Q: Which surface does this 71-residue minibinder cover on its target, a transposase putative helix-turn-helix domain-containing protein?

Target, possibly one domain of the protein: MLRTYKFRLYPKPEQQERIDFTLERCRLLYNRLLDERIHAYRTEAKTLSYYEQKKTLPARKKAIPPLKEIYSQVLQHVVERVDKAYKAFYRRVQNGEKSGFPRFKEKNRYRSFTYPQSGFAVEGNI

Starting binder: QYYLRVLVKKGDYEALARAAEIFASQFGYRVTIVSFDPNGEPTVTIENSDGEPSDFEITDSSESDLEAFFQ

Predicted starting complex, target first:
């Protein structure tokens, strides 16, 4: 039914820089969105939703010009990743399990971004 | 190491070409699609700016591939 086509890339420095730029902006956004969820939970016992955080993307692009370089579908997918991680955390808490918050992403731990409407993802493995 | 993953319906080469071309325009690559056999898989090549081709893999989608795509 569905098929995955996987291509190994051999980027020149400028191509690598564009991929790494996208990875880094997505990582920073992920961490910021996660921090906001943790803060809301700790201070107000509130769970921010996917929709609430997605709605903030236009304002974030105005405030952080480098985010304008990245397609909206990519940034929306970052919100979705945070939402999935936080739902998994919340499920563990509801089940009475010992659970830390989802981890922030260091540079070596954020290695891909997705163009979901275009049907592809890019992986960096350095 | 860097990789591109494209997820499309089996045999939807138009969707594959569209995805690859969007990637190429965004990141400065060139896409070539060549069909060797009416009954066989097409060859898809993604080249950097110097014309160096990608290594190429075809896999059926699995739950792990879908999870990676949504990570």
């Amino acid at each position: 039914m569905l098929r995955t086509y996987k291509f190994r890339l051999y980027p020149k420095p400028e191509q690598q820089e564009r991929i790494d730029f996208t990875l880094e902006r997505c990582r920073l956004l992920y961490n910021r969105l996660l921090d906001e969820r943790i803060h809301a939970y700790r201070t107000e016992a509130k769970t921010l939703s996917y929709y609430e955080q997605k709605k903030t993307l236009p304002a974030r692009k105005k405030a952080i010009p480098p985010l304008k370089e990245i397609y909206s579908q990519v940034l929306q997918h970052v919100v979705e990743r945070v939402d999935k991680a936080y739902k998994a955390f919340y499920r563990r808490v509801q089940n009475g399990e010992k659970s830390g918050f989802p981890r922030f992403k260091e540079k070596n731990r954020y290695r891909s971004f997705t163009y979901p409407q275009s049907g592809f993802a890019v992986e960096g493995n350095i | 190491q860097y990789y591109l993953r494209v997820l499309v319906k089996k045999g939807d080469y138009e969707a594959l070409a569209r995805a690859a071309e969007i990637f190429a325009s965004q990141f400065g690559y060139r896409v070539t699609i060549v069909s060797f056999d009416p009954n066989g898989e097409p060859t898809v090549t993604i080249e950097n700016s110097d014309g160096e081709p990608s290594d190429f893999e075809i896999t059926d989608s699995s739950e792990s591939d879908l999870e990676a795509f949504f990570q």

A: It covers the target's N-terminal strand, the following loop and helix, and strands near the C-terminus. Two binder strands flank that first strand, while a binder helix lies against nearby hydrophobic side chains. All structures and outcomes here are computed, not measured. Each trial modifies the template, meaning the best design so far, and only improvements are carried forward.

Q: What do the substitutions R5->Y, V6->W and T59->N do?

A: The variant is expected to be a much weaker binder. All three positions originally pair with target strands, but the variant cannot be placed reliably, so its contacts are unknown. Tryptophan may be too bulky here, though the trial isolates no cause.

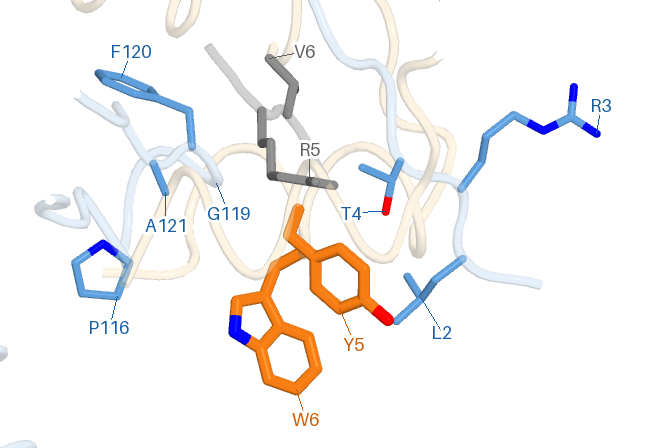
R5->Y and V6->W laid onto the template's pose near target T4 and F120, with old side chains gray, new ones orange and target residues blue. Throughout, dashed lines are the polar contacts of just the one model drawn; the discussion ignores those that don't recur across predictions.

Q: What about F56->L?

A: A stronger binder is expected, and it becomes the template. Leucine lies against target Y5 and F7, as phenylalanine does. A smaller, flexible hydrophobe may fit those rings more comfortably.

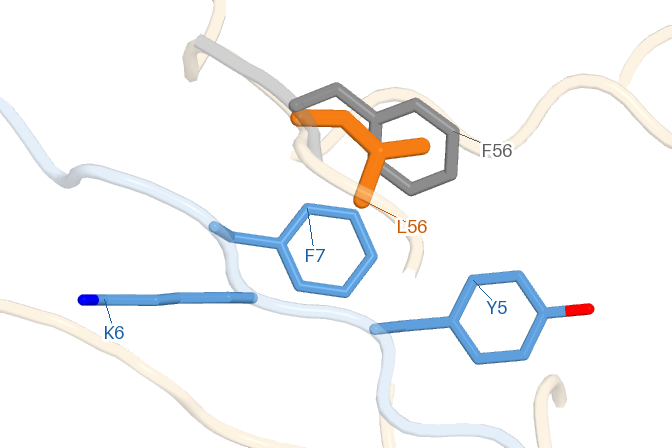
F56->L beside target Y5, K6 and F7.

Q: And T59->D?

A: This is expected to be a weaker binder. The backbone hydrogen bond to target T4 survives, although binder E52 loses its salt bridge to target K12. Aspartate's poor fit to strands could contribute.

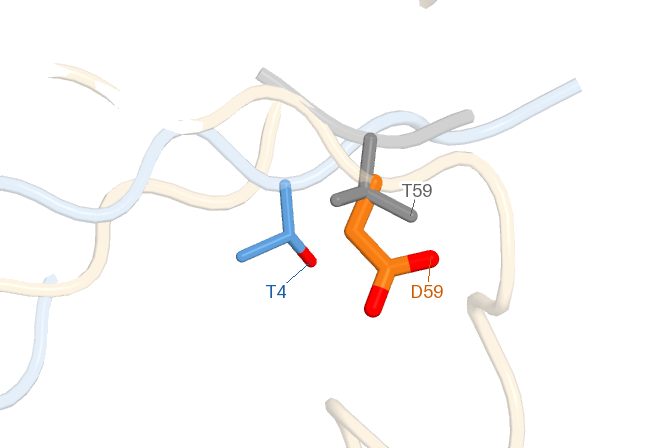
T59->D beside target T4.

Q: How do L4->V, K10->D and S61->Y fare?

A: Together they give a predicted weaker binder. Valine still meets target F7, L9 and F120, and aspartate turns repulsion with target R3 into a salt bridge. Tyrosine, however, loses serine's hydrogen bonds with target L2 and T4, which may outweigh that gain.

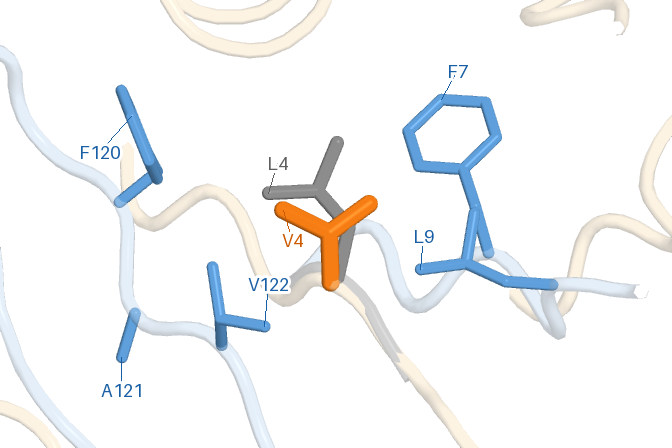
L4->V among target F7, L9 and F120.

Q: What happens with Q1->V, V44->T and T59->V?

A: The expectation is a weaker binder. Position 1 trades a backbone hydrogen bond with target N125 for contact with target R8, while position 59 keeps its strand pairing. Threonine 44 only grazes target F7, so lost hydrophobic packing is one possible cause.

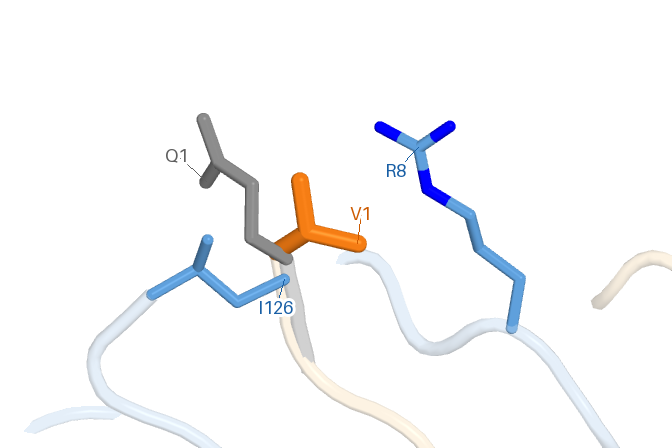
Q1->V near target R8 and I126.

Q: What does Y29->F do?

A: It is expected to make a stronger binder, so it joins the template. The ring keeps target L9, P11 and Q15 and also reaches I19. Removing the hydroxyl plausibly lets it settle into this largely nonpolar patch.

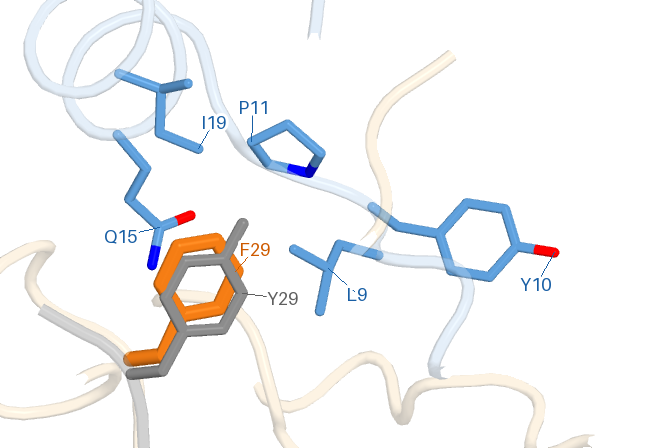
Y29->F among target L9, P11, Q15 and I19.

Q: And Q1->L, Y3->Q and S49->H?

A: That combination is predicted to be a weaker binder. Leucine still contacts target R8, but glutamine 3 leaves it while gaining a hydrogen bond to target E123. Position 49 loses its backbone hydrogen bond to target Q15. Either loss might matter.

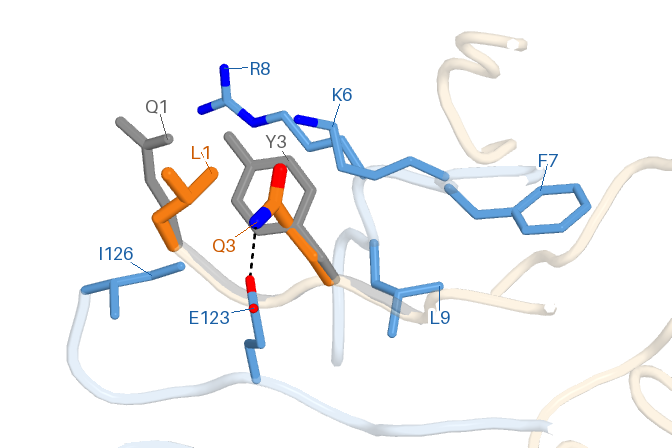
Y3->Q and Q1->L near target K6, R8, E123 and I126.

Q: How about E41->D?

A: Predicted binding is about the same, and the template stays. Aspartate keeps the salt bridge to target R3 but gives up packing and hydrogen bonding with target Y5, suggesting those contacts add little.

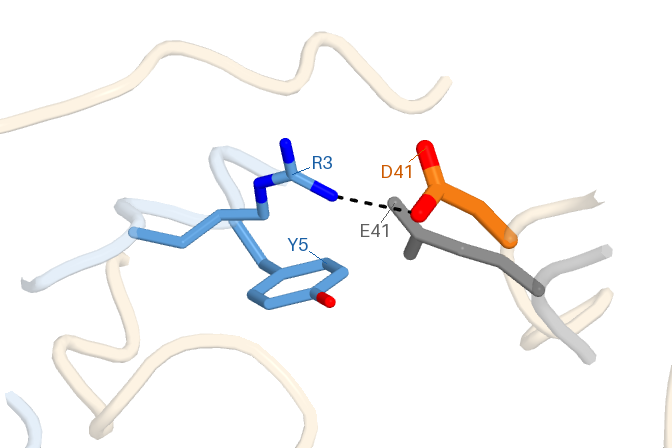
E41->D beside target R3 and Y5.

Q: What comes of F23->D, L56->F and S62->E?

A: A far weaker binder is expected. Binder F23 nestles against target L9, F120 and V122, whereas aspartate scarcely reaches F120. Position 56 loses target Y5, and position 62 stays peripheral. Charge in a hydrophobic patch is a likely cost, though not isolated here.

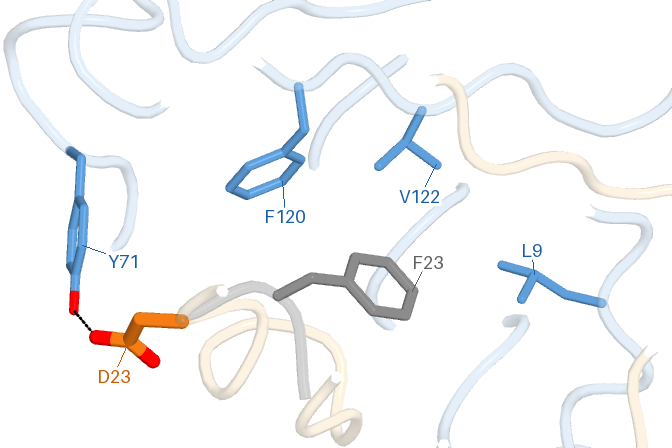
F23->D facing target L9, F120 and V122.

Q: And F23->D with S25->A and F70->Y?

A: This too is expected to be a much weaker binder. Aspartate retains only target F120, alanine drops a glancing contact with target R18, and position 70 keeps target T114 but loses H77, P116 and G119. Suspicion falls on the shared F23->D.

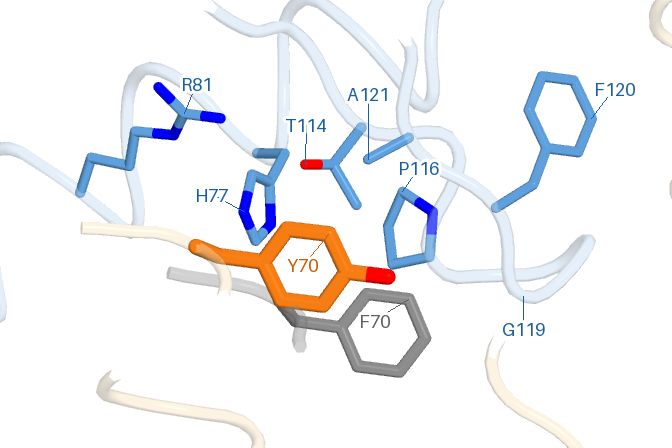
F70->Y near target H77, T114, P116 and G119.

Q: What does V6->A change?

A: Expected binding is essentially unchanged. Alanine keeps the backbone pairing with target Y5 and loses contact with target F7, so valine's side chain seems to contribute little.

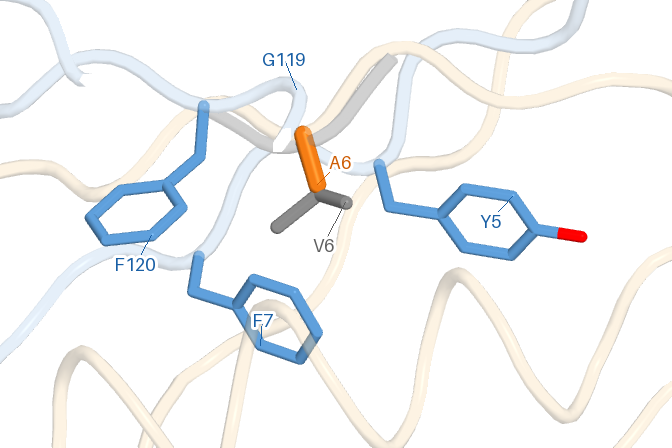
V6->A near target Y5 and F7.

Q: And F23->G?

A: The prediction is a much weaker binder. Glycine abandons target L9 and V122 and hardly meets F120, while binder Q26 and F27 lose target Y115. This single substitution shows that position 23 matters, probably by filling the patch, although glycine may also loosen the helix.

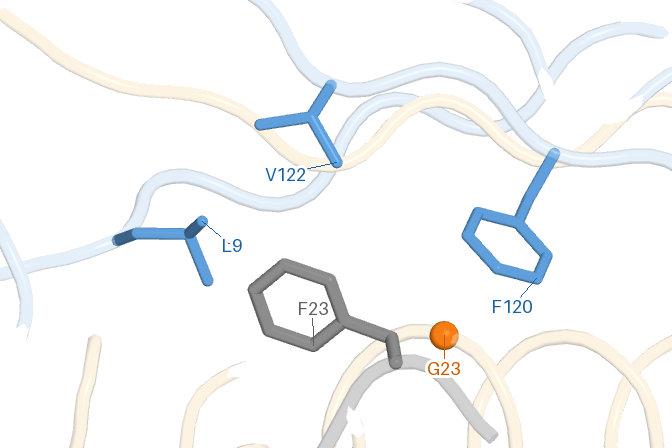
F23->G facing target L9, F120 and V122.

Q: How do L7->M, L56->F and F69->L turn out?

A: They are expected to yield a weaker binder. Packing shifts from target L2 to T4 at position 7, and from target F120 to A121 at position 69. Phenylalanine 56 again loses target Y5, consistent with a preference for leucine, though any of the three may contribute.

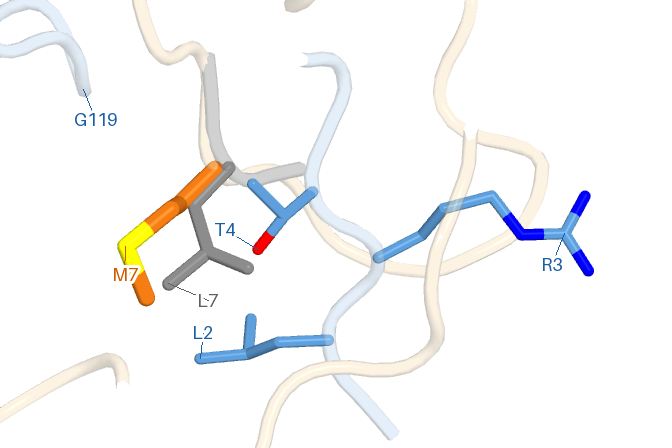
L7->M near target L2, T4 and G119.

Q: What about Y13->I?

A: A comparable binder is expected. Tyrosine only brushes target Y5 and isoleucine makes no lasting contact, so there is probably little to lose.

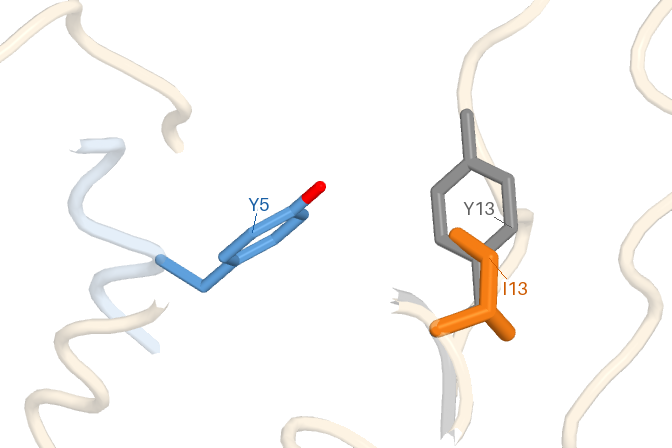
Y13->I near target Y5.

Q: And I22->Y?

A: Modelled binding stays roughly level. Tyrosine keeps target F120 and adds Y115, but binder Q26 loses its hold on target Y71 and Y115. Gain and loss may cancel.

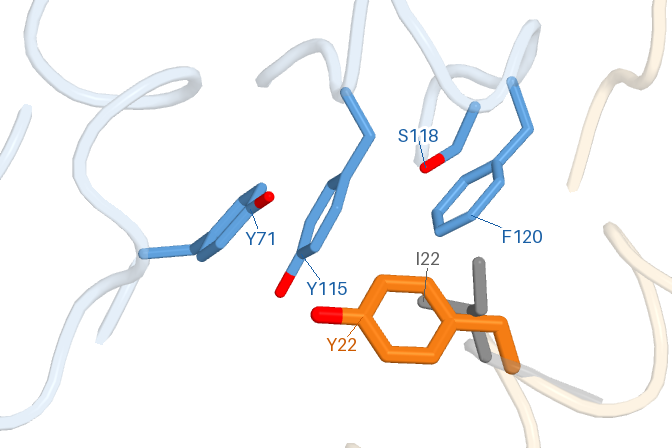
I22->Y near target Y71, Y115 and F120.

Q: What follows from E57->Q?

A: The binder is expected to be neither stronger nor weaker. Both residues hold target K6 through the backbone, which presumably makes the charge dispensable.

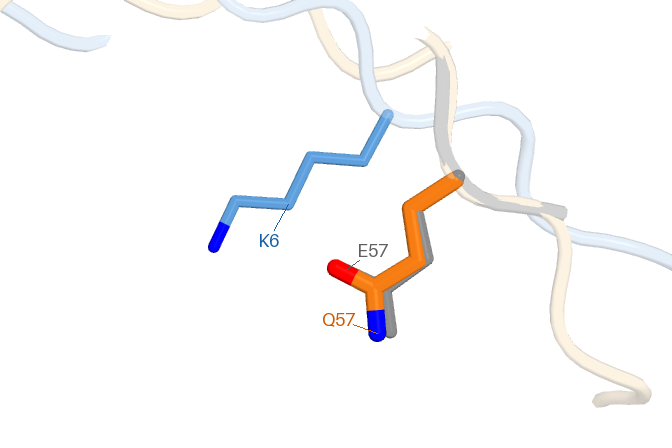
E57->Q beside target K6.

Q: How about L7->E, N48->Y and P53->V?

A: These are expected to produce a far weaker binder. Glutamate keeps leucine's contacts but puts charge against target L2. Tyrosine shifts a hydrogen bond from the target's Y10 backbone to R8's, leaves K12 and meets L9, which binder F29 loses. Valine drops a faint contact with target Y10. Misplaced charge or crowding could be responsible.

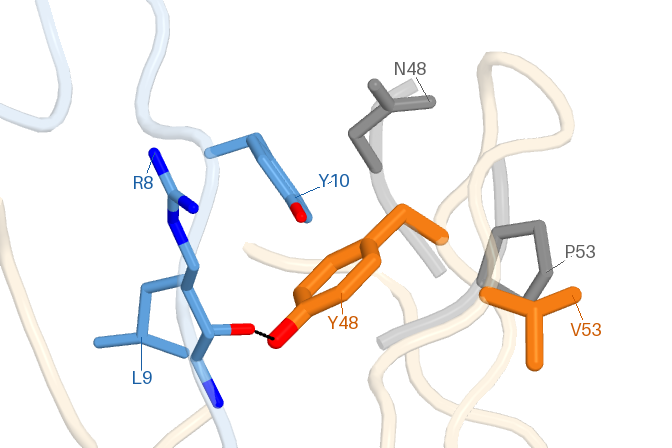
N48->Y and P53->V near target R8, L9 and Y10, with the template laid onto the new pose.

Q: What do R5->Y, V6->I and T59->F do?

A: The result is expected to be a stronger binder, and all three enter the template. Tyrosine replaces the salt bridge to target E123 with a hydrogen bond, isoleucine keeps target F7, and phenylalanine adds packing against target T4 and K6. Backbone pairing persists throughout. These residues all suit strands, which may help, but none can be credited alone.

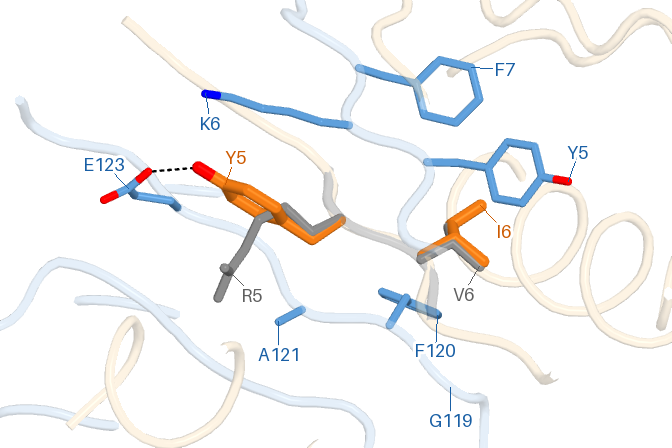
R5->Y and V6->I near target K6, F7 and E123.

Q: Which design is best overall?

A: The one carrying R5->Y, V6->I, Y29->F, F56->L and T59->F. It is expected to be a much stronger binder than the start, and its interface is confidently predicted.

Its sequence: QYYLYILVKKGDYEALARAAEIFASQFGFRVTIVSFDPNGEPTVTIENSDGEPSDLEIFDSSESDLEAFFQ

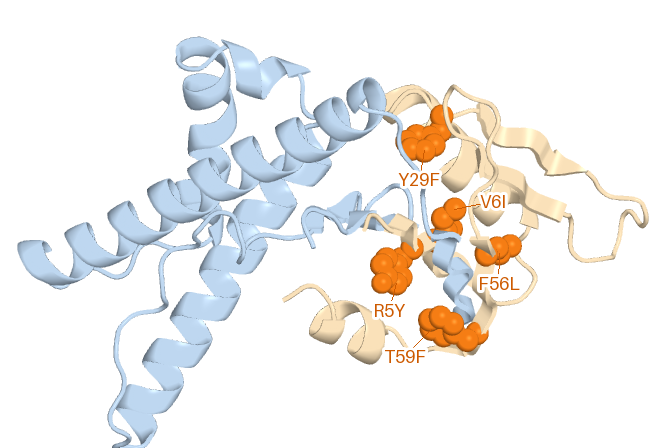
The whole complex, with the target pale blue, the binder pale orange and the substituted side chains as orange spheres.

Q: What does this target want from a binder?

A: The predictions favor backbone pairing along both edges of the target's N-terminal strand, supplied by binder positions 2 to 10 and 55 to 61. Strand-friendly side chains suit this arrangement, including tyrosine 5, isoleucine 6 and phenylalanine 59 as a set. They also favor well-fitted hydrophobes: phenylalanine 23 against target L9, F120 and V122, phenylalanine 29 by target L9 and P11, and leucine 56 against target Y5 and F7. Binder positions 13, 22, 41 and 57 tolerate the substitutions tried.

The predictions argue against removing the ring at binder position 23 or putting aspartate at 59. Tryptophan at 6, glutamate at 7 and tyrosine at 48 also look risky, though each appears only alongside other substitutions.